The target is a putative restriction endonuclease domain-containing protein from Actinomycetes.

Target sequence, possibly one domain of the protein: MSIATSGGPHLLTVGQLAELPDDGLRHELIEGELTTMPPAGERHGSVAGRIAAYVGHHILVNGLGRITGAETGYLLRRNPDTVRAPDFAFTSIDRLSGPPDRTFSPIVPDLVVEVASPSDRLADVTRKALMWLDAGVRLVWVVEPETEVVIVHRPGDAVTLLRGADAMLSGEDVVPGFAVHLHEIFG

Starting minibinder sequence: SLLEYLEEYEALDGMSPDQKARNIRRLLKIRKAQGLDDEDDEGFSKEEIKELEELAEAYAEEQAAAEQ

Predicted complex (target, then binder):
Amino acid sequence: MSIATSGGPHLLTVGQLAELPDDGLRHELIEGELTTMPPAGERHGSVAGRIAAYVGHHILVNGLGRITGAETGYLLRRNPDTVRAPDFAFTSIDRLSGPPDRTFSPIVPDLVVEVASPSDRLADVTRKALMWLDAGVRLVWVVEPETEVVIVHRPGDAVTLLRGADAMLSGEDVVPGFAVHLHEIFG
Amino acid sequence: SLLEYLEEYEALDGMSPDQKARNIRRLLKIRKAQGLDDEDDEGFSKEEIKELEELAEAYAEEQAAAEQ
Repeated sequence: MSIATSGGPHLLTVGQLAELPDDGLRHELIEGELTTMPPAGERHGSVAGRIAAYVGHHILVNGLGRITGAETGYLLRRNPDTVRAPDFAFTSIDRLSGPPDRTFSPIVPDLVVEVASPSDRLADVTRKALMWLDAGVRLVWVVEPETEVVIVHRPGDAVTLLRGADAMLSGEDVVPGFAVHLHEIFG
Repeated sequence: SLLEYLEEYEALDGMSPDQKARNIRRLLKIRKAQGLDDEDDEGFSKEEIKELEELAEAYAEEQAAAEQ
């Protein structure tokens, strides 16, 4: 498969990303630059799995829309291309027009969940949350297993930090009726 | 410390002034919620917080001027 670059000799397009050999890793493009994420550790995966189970179950039983797990790419910008692959995403049913796309989704989710690794710097994680918000995402949860904290990012300058076993993580108006205590997602 | 925060700020190169302002404001809110302590390397003094807020406003003004 040929590699066609986007805007420069090292930049990739969404088409080139979709044609990469399956190496079992998660790949993203940020302004055409390929980023590869190693497999998650068990703590990270357990937290991501628990969140997906709680919020995903709520979304499905209430018919709220479409959910995706890790490895699903969302096209946020073209030329150069940005494709992000969050740990979990939800798109409201009123924004869906057909069955899931066979490739990367052109529809920006309403909720994105990112589970941070121990090596993630706060500034970089915040920058990535802002990338989602700038693309139109309405609610971003940055989940930190090491500290058992959830940082809730909203449009504008709205950000809050949740901590403590009895703190409530809410879907707000984005995932209506959803709420869970932090101890449920951190175990 | 303020120096460590400014080093993270340099990692924001390539962002527009608006993106920098919003990033700084969010970082300040997150650090405040984590509990600021002057005895902690991660804490900000009231003076440092004010300086960072002023920096964020300067970036917002830079963005507004560029849009004119």

All structures and effects on binding described here are computed predictions, not measurements.

The first variant carries D41E, which is predicted to keep binding steady. Binder position 41 lies in a loop, and neither aspartate nor the longer glutamate makes a lasting contact with the target. Elsewhere, binder E8 settles against target R121, without evident benefit. The starting design remains the reference, meaning the best design so far, on which each new variant is built.

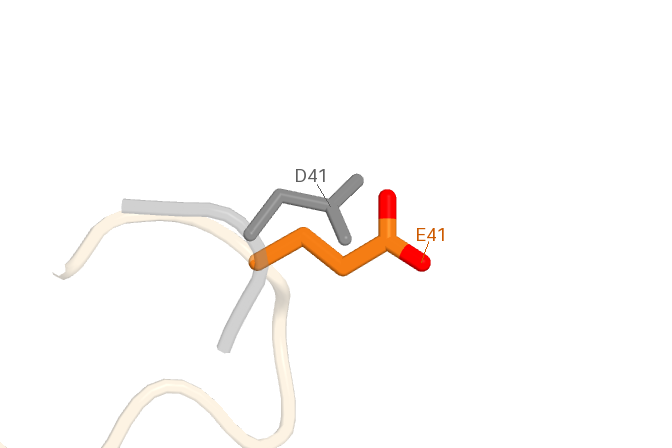
Close-up of D41E, with the old side chain gray and the new one orange; target residues, blue in close-ups, are too distant to appear here. In every panel, a dashed line is a polar contact in that particular model; some don't hold up in repeat predictions, and the text doesn't count them.

Against the target, the K29R/Q34R form is predicted to perform on a par with the reference. Both changes lie in binder helix 2. R29 keeps the lysine's hydrogen bond to the target D157 backbone and its contact with target V159, and also rests against D157. R34 stays on target L161 and forms a salt bridge with target E144, but the backbone hydrogen bond to target R163 is lost. Binder E8 also comes near the like-charged target D124. Gains and losses may cancel, and neither change is kept.

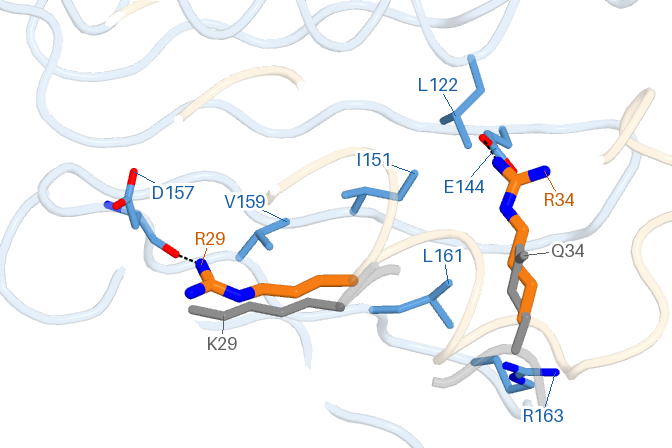
K29R and Q34R, with target E144, D157, V159, L161 and R163 among the residues shown.

For E8D with R22Y, the computed call is that binding is sharply down. In the reference, binder E8 in helix 1 only grazes target R121, while R22 in helix 2 lies against target L130 and forms a salt bridge with target D134. Tyrosine cannot replace that charge pairing, which is a plausible cause. However, the variant cannot be placed reliably on the target, and neither change is tested alone. Both are discarded.

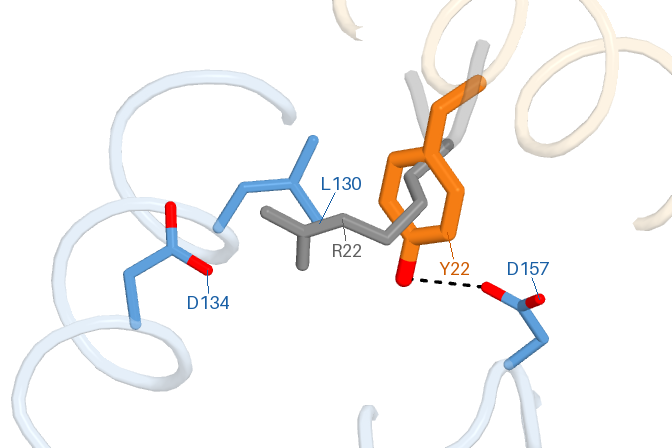
R22Y, shown with target L130, D134 and D157.

Compared with the reference, N23I is predicted to bind better. The asparagine in binder helix 2 touches target L130, and isoleucine keeps this contact while adding target R127. A compact hydrophobic side chain probably suits the surface formed by the leucine and the aliphatic stem of the arginine better than a polar amide does. This variant becomes the reference.

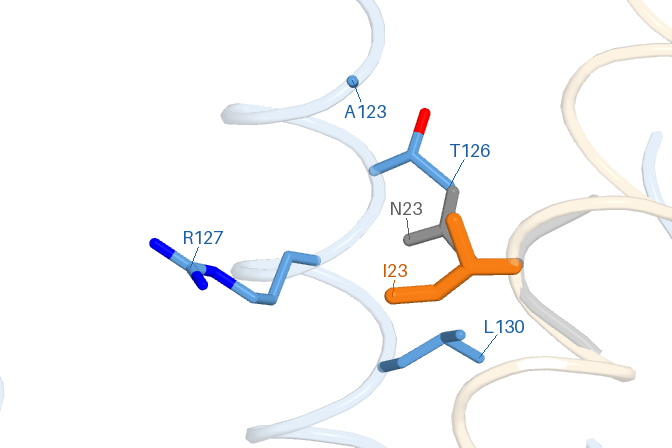
N23I beside target A123, T126, R127 and L130.

Here Y9V and D13Y together raise predicted binding by a large margin. Both lie in binder helix 1, where Y9 has no stable target contact and D13 only brushes target R127. In the variant, V9 rests on R127, and Y13 spreads over target I30, E31, E33 and R127. Binder Y5 also gains contact with target D124, while binder M15 draws away from R127. Helix 1 thus appears to become a second binding surface, although this comparison cannot divide the credit between the changes. Both join N23I in the reference.

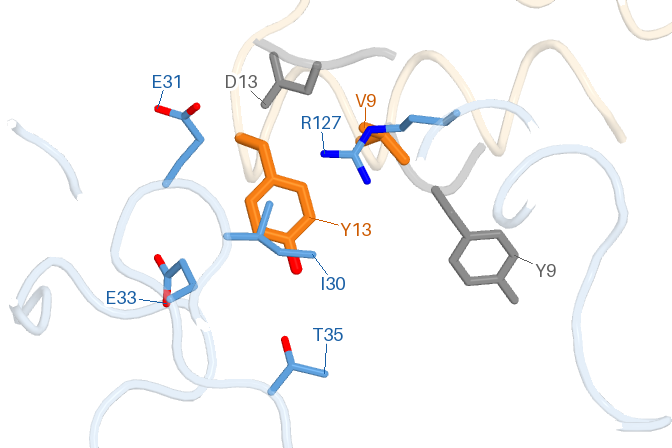
Y9V and D13Y with target I30, E31, E33, T35 and R127, the old binder superimposed on the new pose.

The I23W form is expected to perform far worse against the target than the reference. Tryptophan keeps the contact with target R127 but leaves L130, instead touching target A123 and T126 and hydrogen bonding to the A123 backbone. Binder Y13 loses target E33, and binder M15 returns to R127. The bulky ring probably disturbs the fit of the neighboring residues by more than its new contacts repay. I23 is retained.

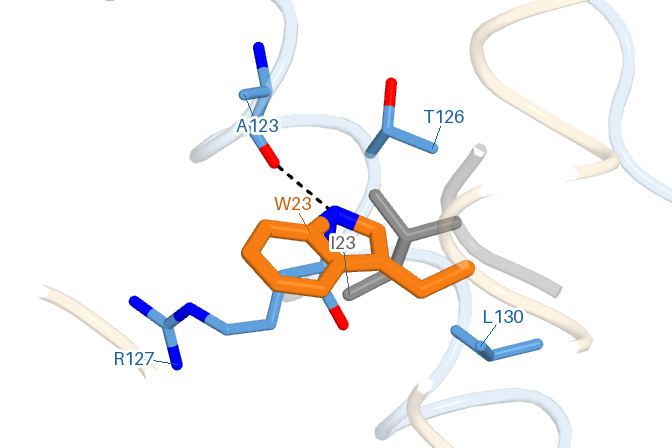
I23W among target A123, T126, R127 and L130.

The prediction for D41E, now made on the updated reference, is that binding is flat. As before, neither acidic side chain in this binder loop engages the target in a sustained way, and D41 stays.

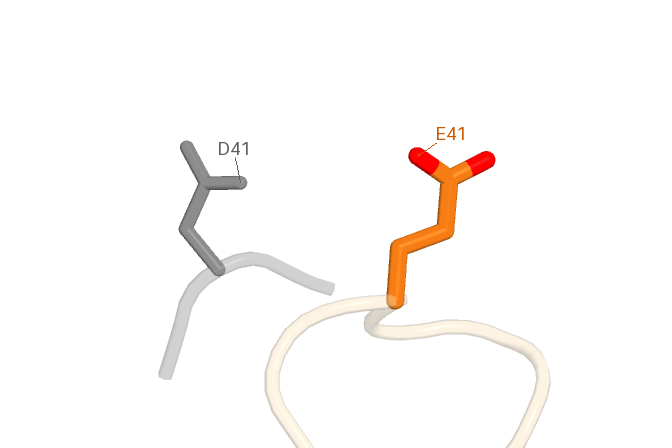
D41E, with the old binder overlaid on the new pose and no target residue near enough to draw.

Set beside the reference, D41E with E42D is equivalent in predicted binding. The changes swap adjacent acidic residues in the binder loop, preserving its charge, and neither position holds a target contact before or after. The pair is not carried forward.

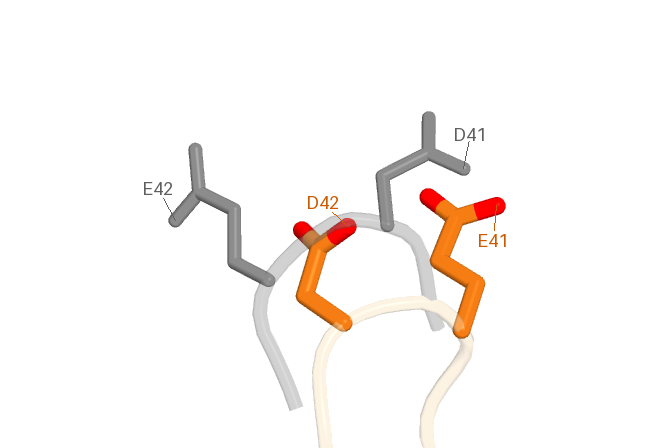
D41E and E42D, with no target residue within drawing range.

Here E42D alone leaves predicted binding steady. Shortening this loop side chain neither makes nor breaks a persistent contact with the target, in agreement with the paired variant. The reference is unchanged.

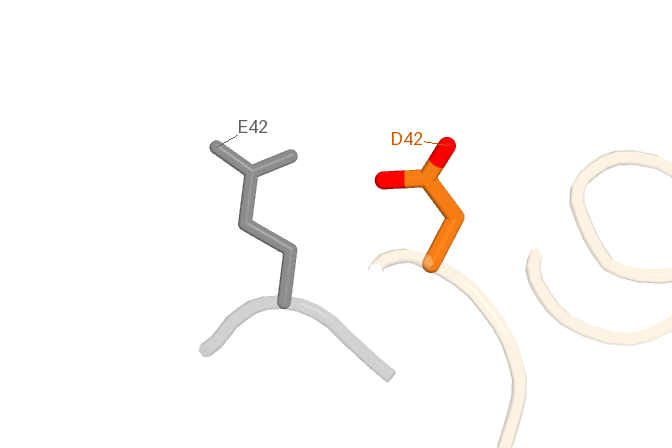
E42D, with the old binder superimposed on the new pose and the target too distant to show.

Against the target, the R26H form is predicted to fare far worse than the reference. R26, in binder helix 2, lies along target T126, L130 and V159, and hydrogen bonds to target H153 and the backbone of R154, G156 and A158. Histidine keeps T126 and L130 and touches target D157, but loses V159 and the whole hydrogen bond network. It probably lacks both the reach and the array of donors that arginine provides. Helix 1 is affected too: binder Y5 loses target R121, A123 and D124, while binder E8 moves against R121 and A123. R26 is retained.

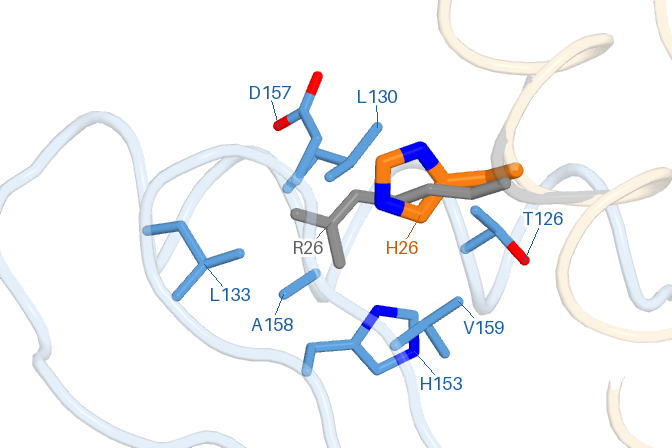
R26H with target T126, L130, L133, H153, D157, A158 and V159.

For R31N with D41E, the call is a large drop in predicted binding. R31 in binder helix 2 leans on target L122, presumably through its long aliphatic stem, and the shorter asparagine loses this contact. Binder Y13 also loses target E31 and E33. Position 41 remains unengaged, and since D41E alone has little effect, R31N is the likelier cause. Neither change is kept.

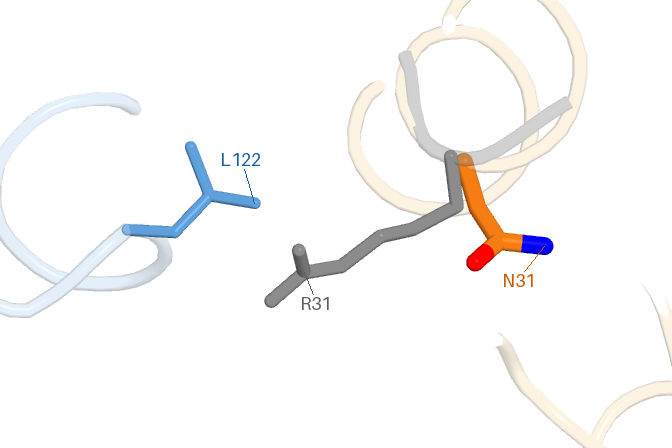
R31N next to target L122.

Relative to the reference, E7K is computed to bind far worse. Position 7 in binder helix 1 has no lasting target contact with either side chain, so direct contacts do not explain the result. Elsewhere, binder V9 loses target R127, binder M15 gains it, and binder Y13 loses target E33. The charge reversal may alter how helix 1 sits. E7 stays.

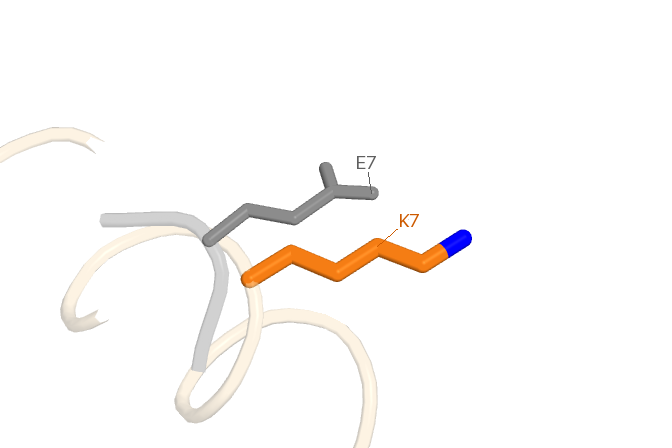
E7K, with no target residue close enough to appear.

Here Y13F lowers predicted binding. Phenylalanine in binder helix 1 still covers target I30 and E31 but no longer reaches target E33 or R127. The side chains differ only by a hydroxyl, which therefore seems to extend or position the ring across this patch, although no hydrogen bond from it to the target is seen. The reference keeps Y13.

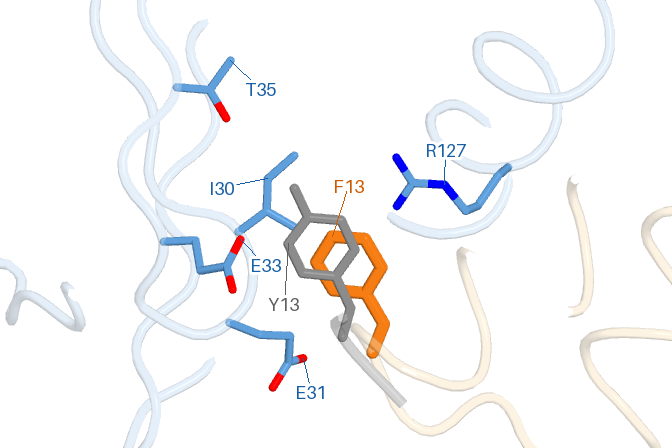
Y13F with target I30, E31, E33, T35 and R127.

The D37T form is expected to bind the target about as well as the reference. The change removes a negative charge from a binder loop, where neither aspartate nor threonine makes a stable contact with the target. It is not adopted.

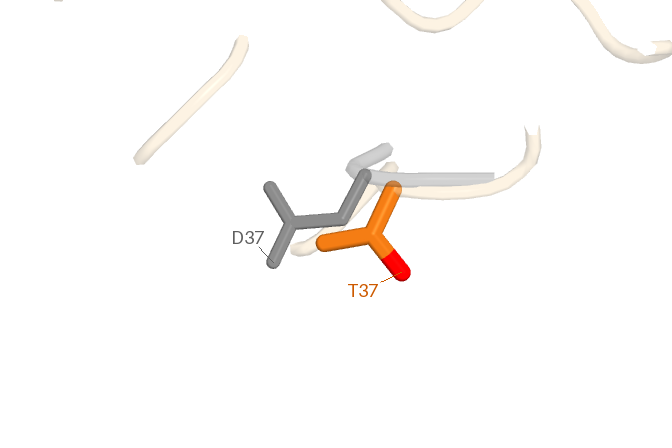
D37T, with the target outside drawing range.

The computed call for M15L with Q34L is that binding is flat. At binder loop position 15, leucine only skims target R127, as methionine does. At position 34 in helix 2, leucine rests on target L161, as glutamine does. The contacts are essentially the same, and a more hydrophobic partner for L161 brings no apparent advantage. The reference stands.

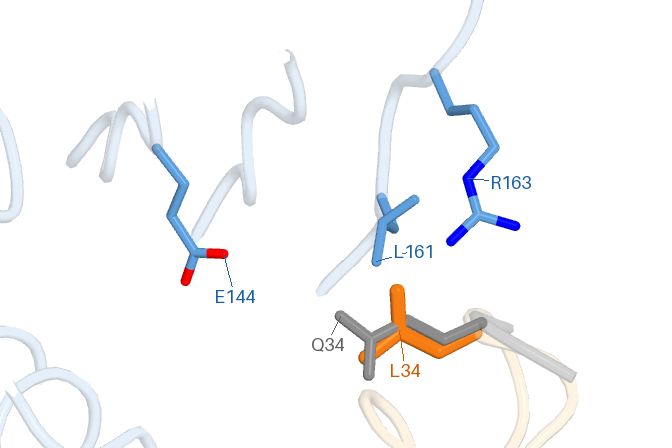
Q34L with target E144, L161 and R163.

Compared with the reference, D41E with E61A gives equivalent predicted binding. Position 41 in the binder loop and position 61 in helix 3 both lack sustained target contacts before and after, which probably explains their tolerance. Neither change is carried forward.

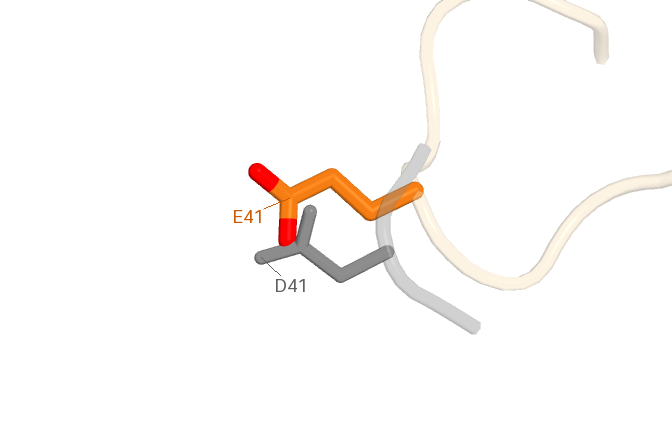
D41E, with no target residue near enough to be included.

Here L2A with D41E greatly lowers predicted binding. L2, near the start of binder helix 1, has only a glancing contact with target A123, which alanine loses, and position 41 again stays clear. Binder Y5 loses its packing against target R121 and A123 and its hydrogen bond to target D124. Binder E8 instead contacts R121 and A123 and hydrogen bonds to the A123 backbone. Because D41E alone is tolerated, L2A is the probable cause, perhaps because leucine helps hold helix 1 in place. Both changes are dropped.

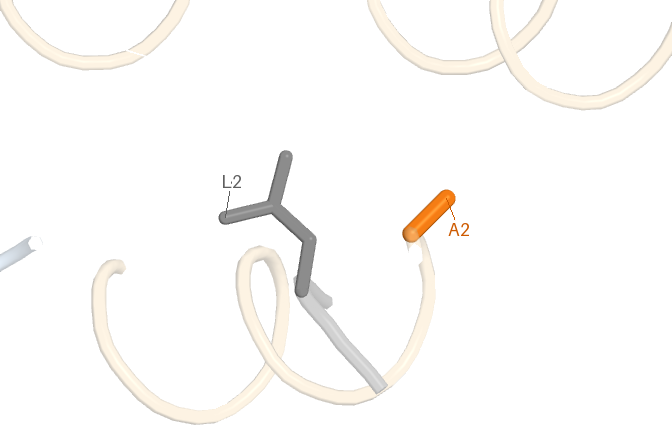
L2A, with the old binder overlaid on the new pose and no target residue close enough to draw.

Against the target, the Y13D form is predicted to perform far worse than the reference. This change restores the starting aspartate while keeping V9 and I23. Contacts with target I30, E31, E33 and R127 disappear, and binder Y5 loses target R121, A123 and D124. Binder E8, M15 and R26 gain contacts with target A123, R127 and D157, respectively, but these do not compensate. Aspartate is probably too small for the patch and may be repelled by its glutamates. The variant isolates a large contribution from Y13, which is retained, but leaves that of V9 unresolved.

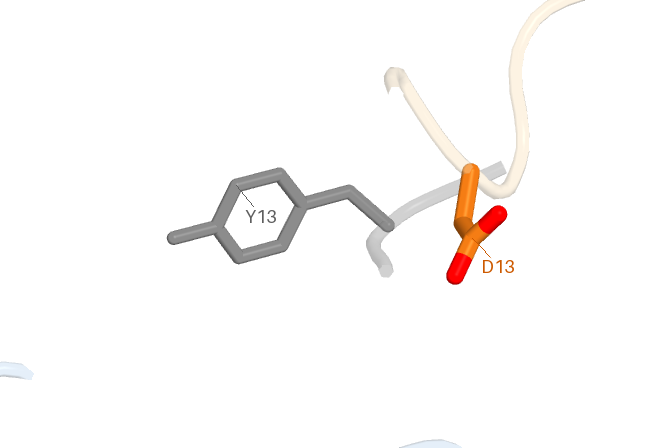
Y13D, with the old binder superimposed on the new pose and no target residue within drawing range.

The best design overall carries Y9V, D13Y and N23I. It has a confidently modelled interface and is predicted to bind far better than the starting design.

Final sequence: SLLEYLEEVEALYGMSPDQKARIIRRLLKIRKAQGLDDEDDEGFSKEEIKELEELAEAYAEEQAAAEQ

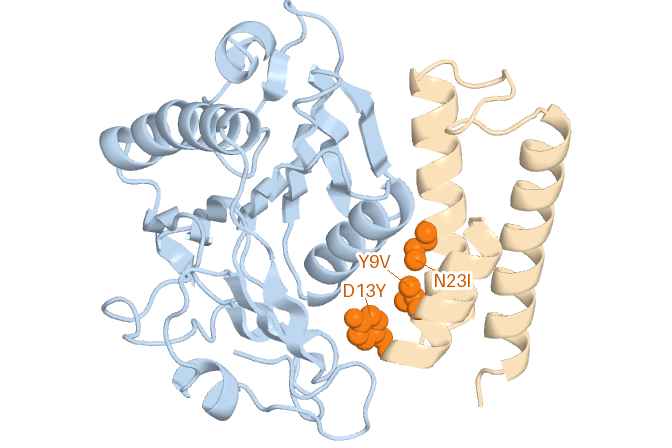
The final complex, with the target pale blue, the binder pale orange and the side chains that differ from the start as orange spheres.

For this target, the predictions favor a binder that engages through two helices. On helix 2, they favor arginine at position 26, which reaches target H153 and the nearby backbone, and a compact hydrophobic residue such as isoleucine at position 23, against target R127 and L130. A long side chain at position 31 over target L122 and a positive charge at position 22 near target D134 also appear useful, although that evidence comes from paired changes. Binder L27 and I30 provide hydrophobic packing around target L122, binder R25 and K29 engage target D157, and binder A33 and Q34 cover target L161, but none of these is tested alone.

On helix 1, the predictions favor tyrosine at position 13, spanning target I30, E31, E33 and R127, with phenylalanine a poorer substitute and aspartate much poorer. It is accompanied by binder V9 on target R127 and binder Y5 on target R121, A123 and D124. L2 and E7 are best preserved despite having little or no direct contact with the target.

The changes to avoid are a bulky ring at binder position 23, shorter side chains at 13 and 26, lysine at 7, and probably truncation at 2 or 31 and loss of the charge at 22. The substitutions tried at binder positions 15, 29, 34, 37, 41, 42 and 61 appear tolerated but offer no predicted gain.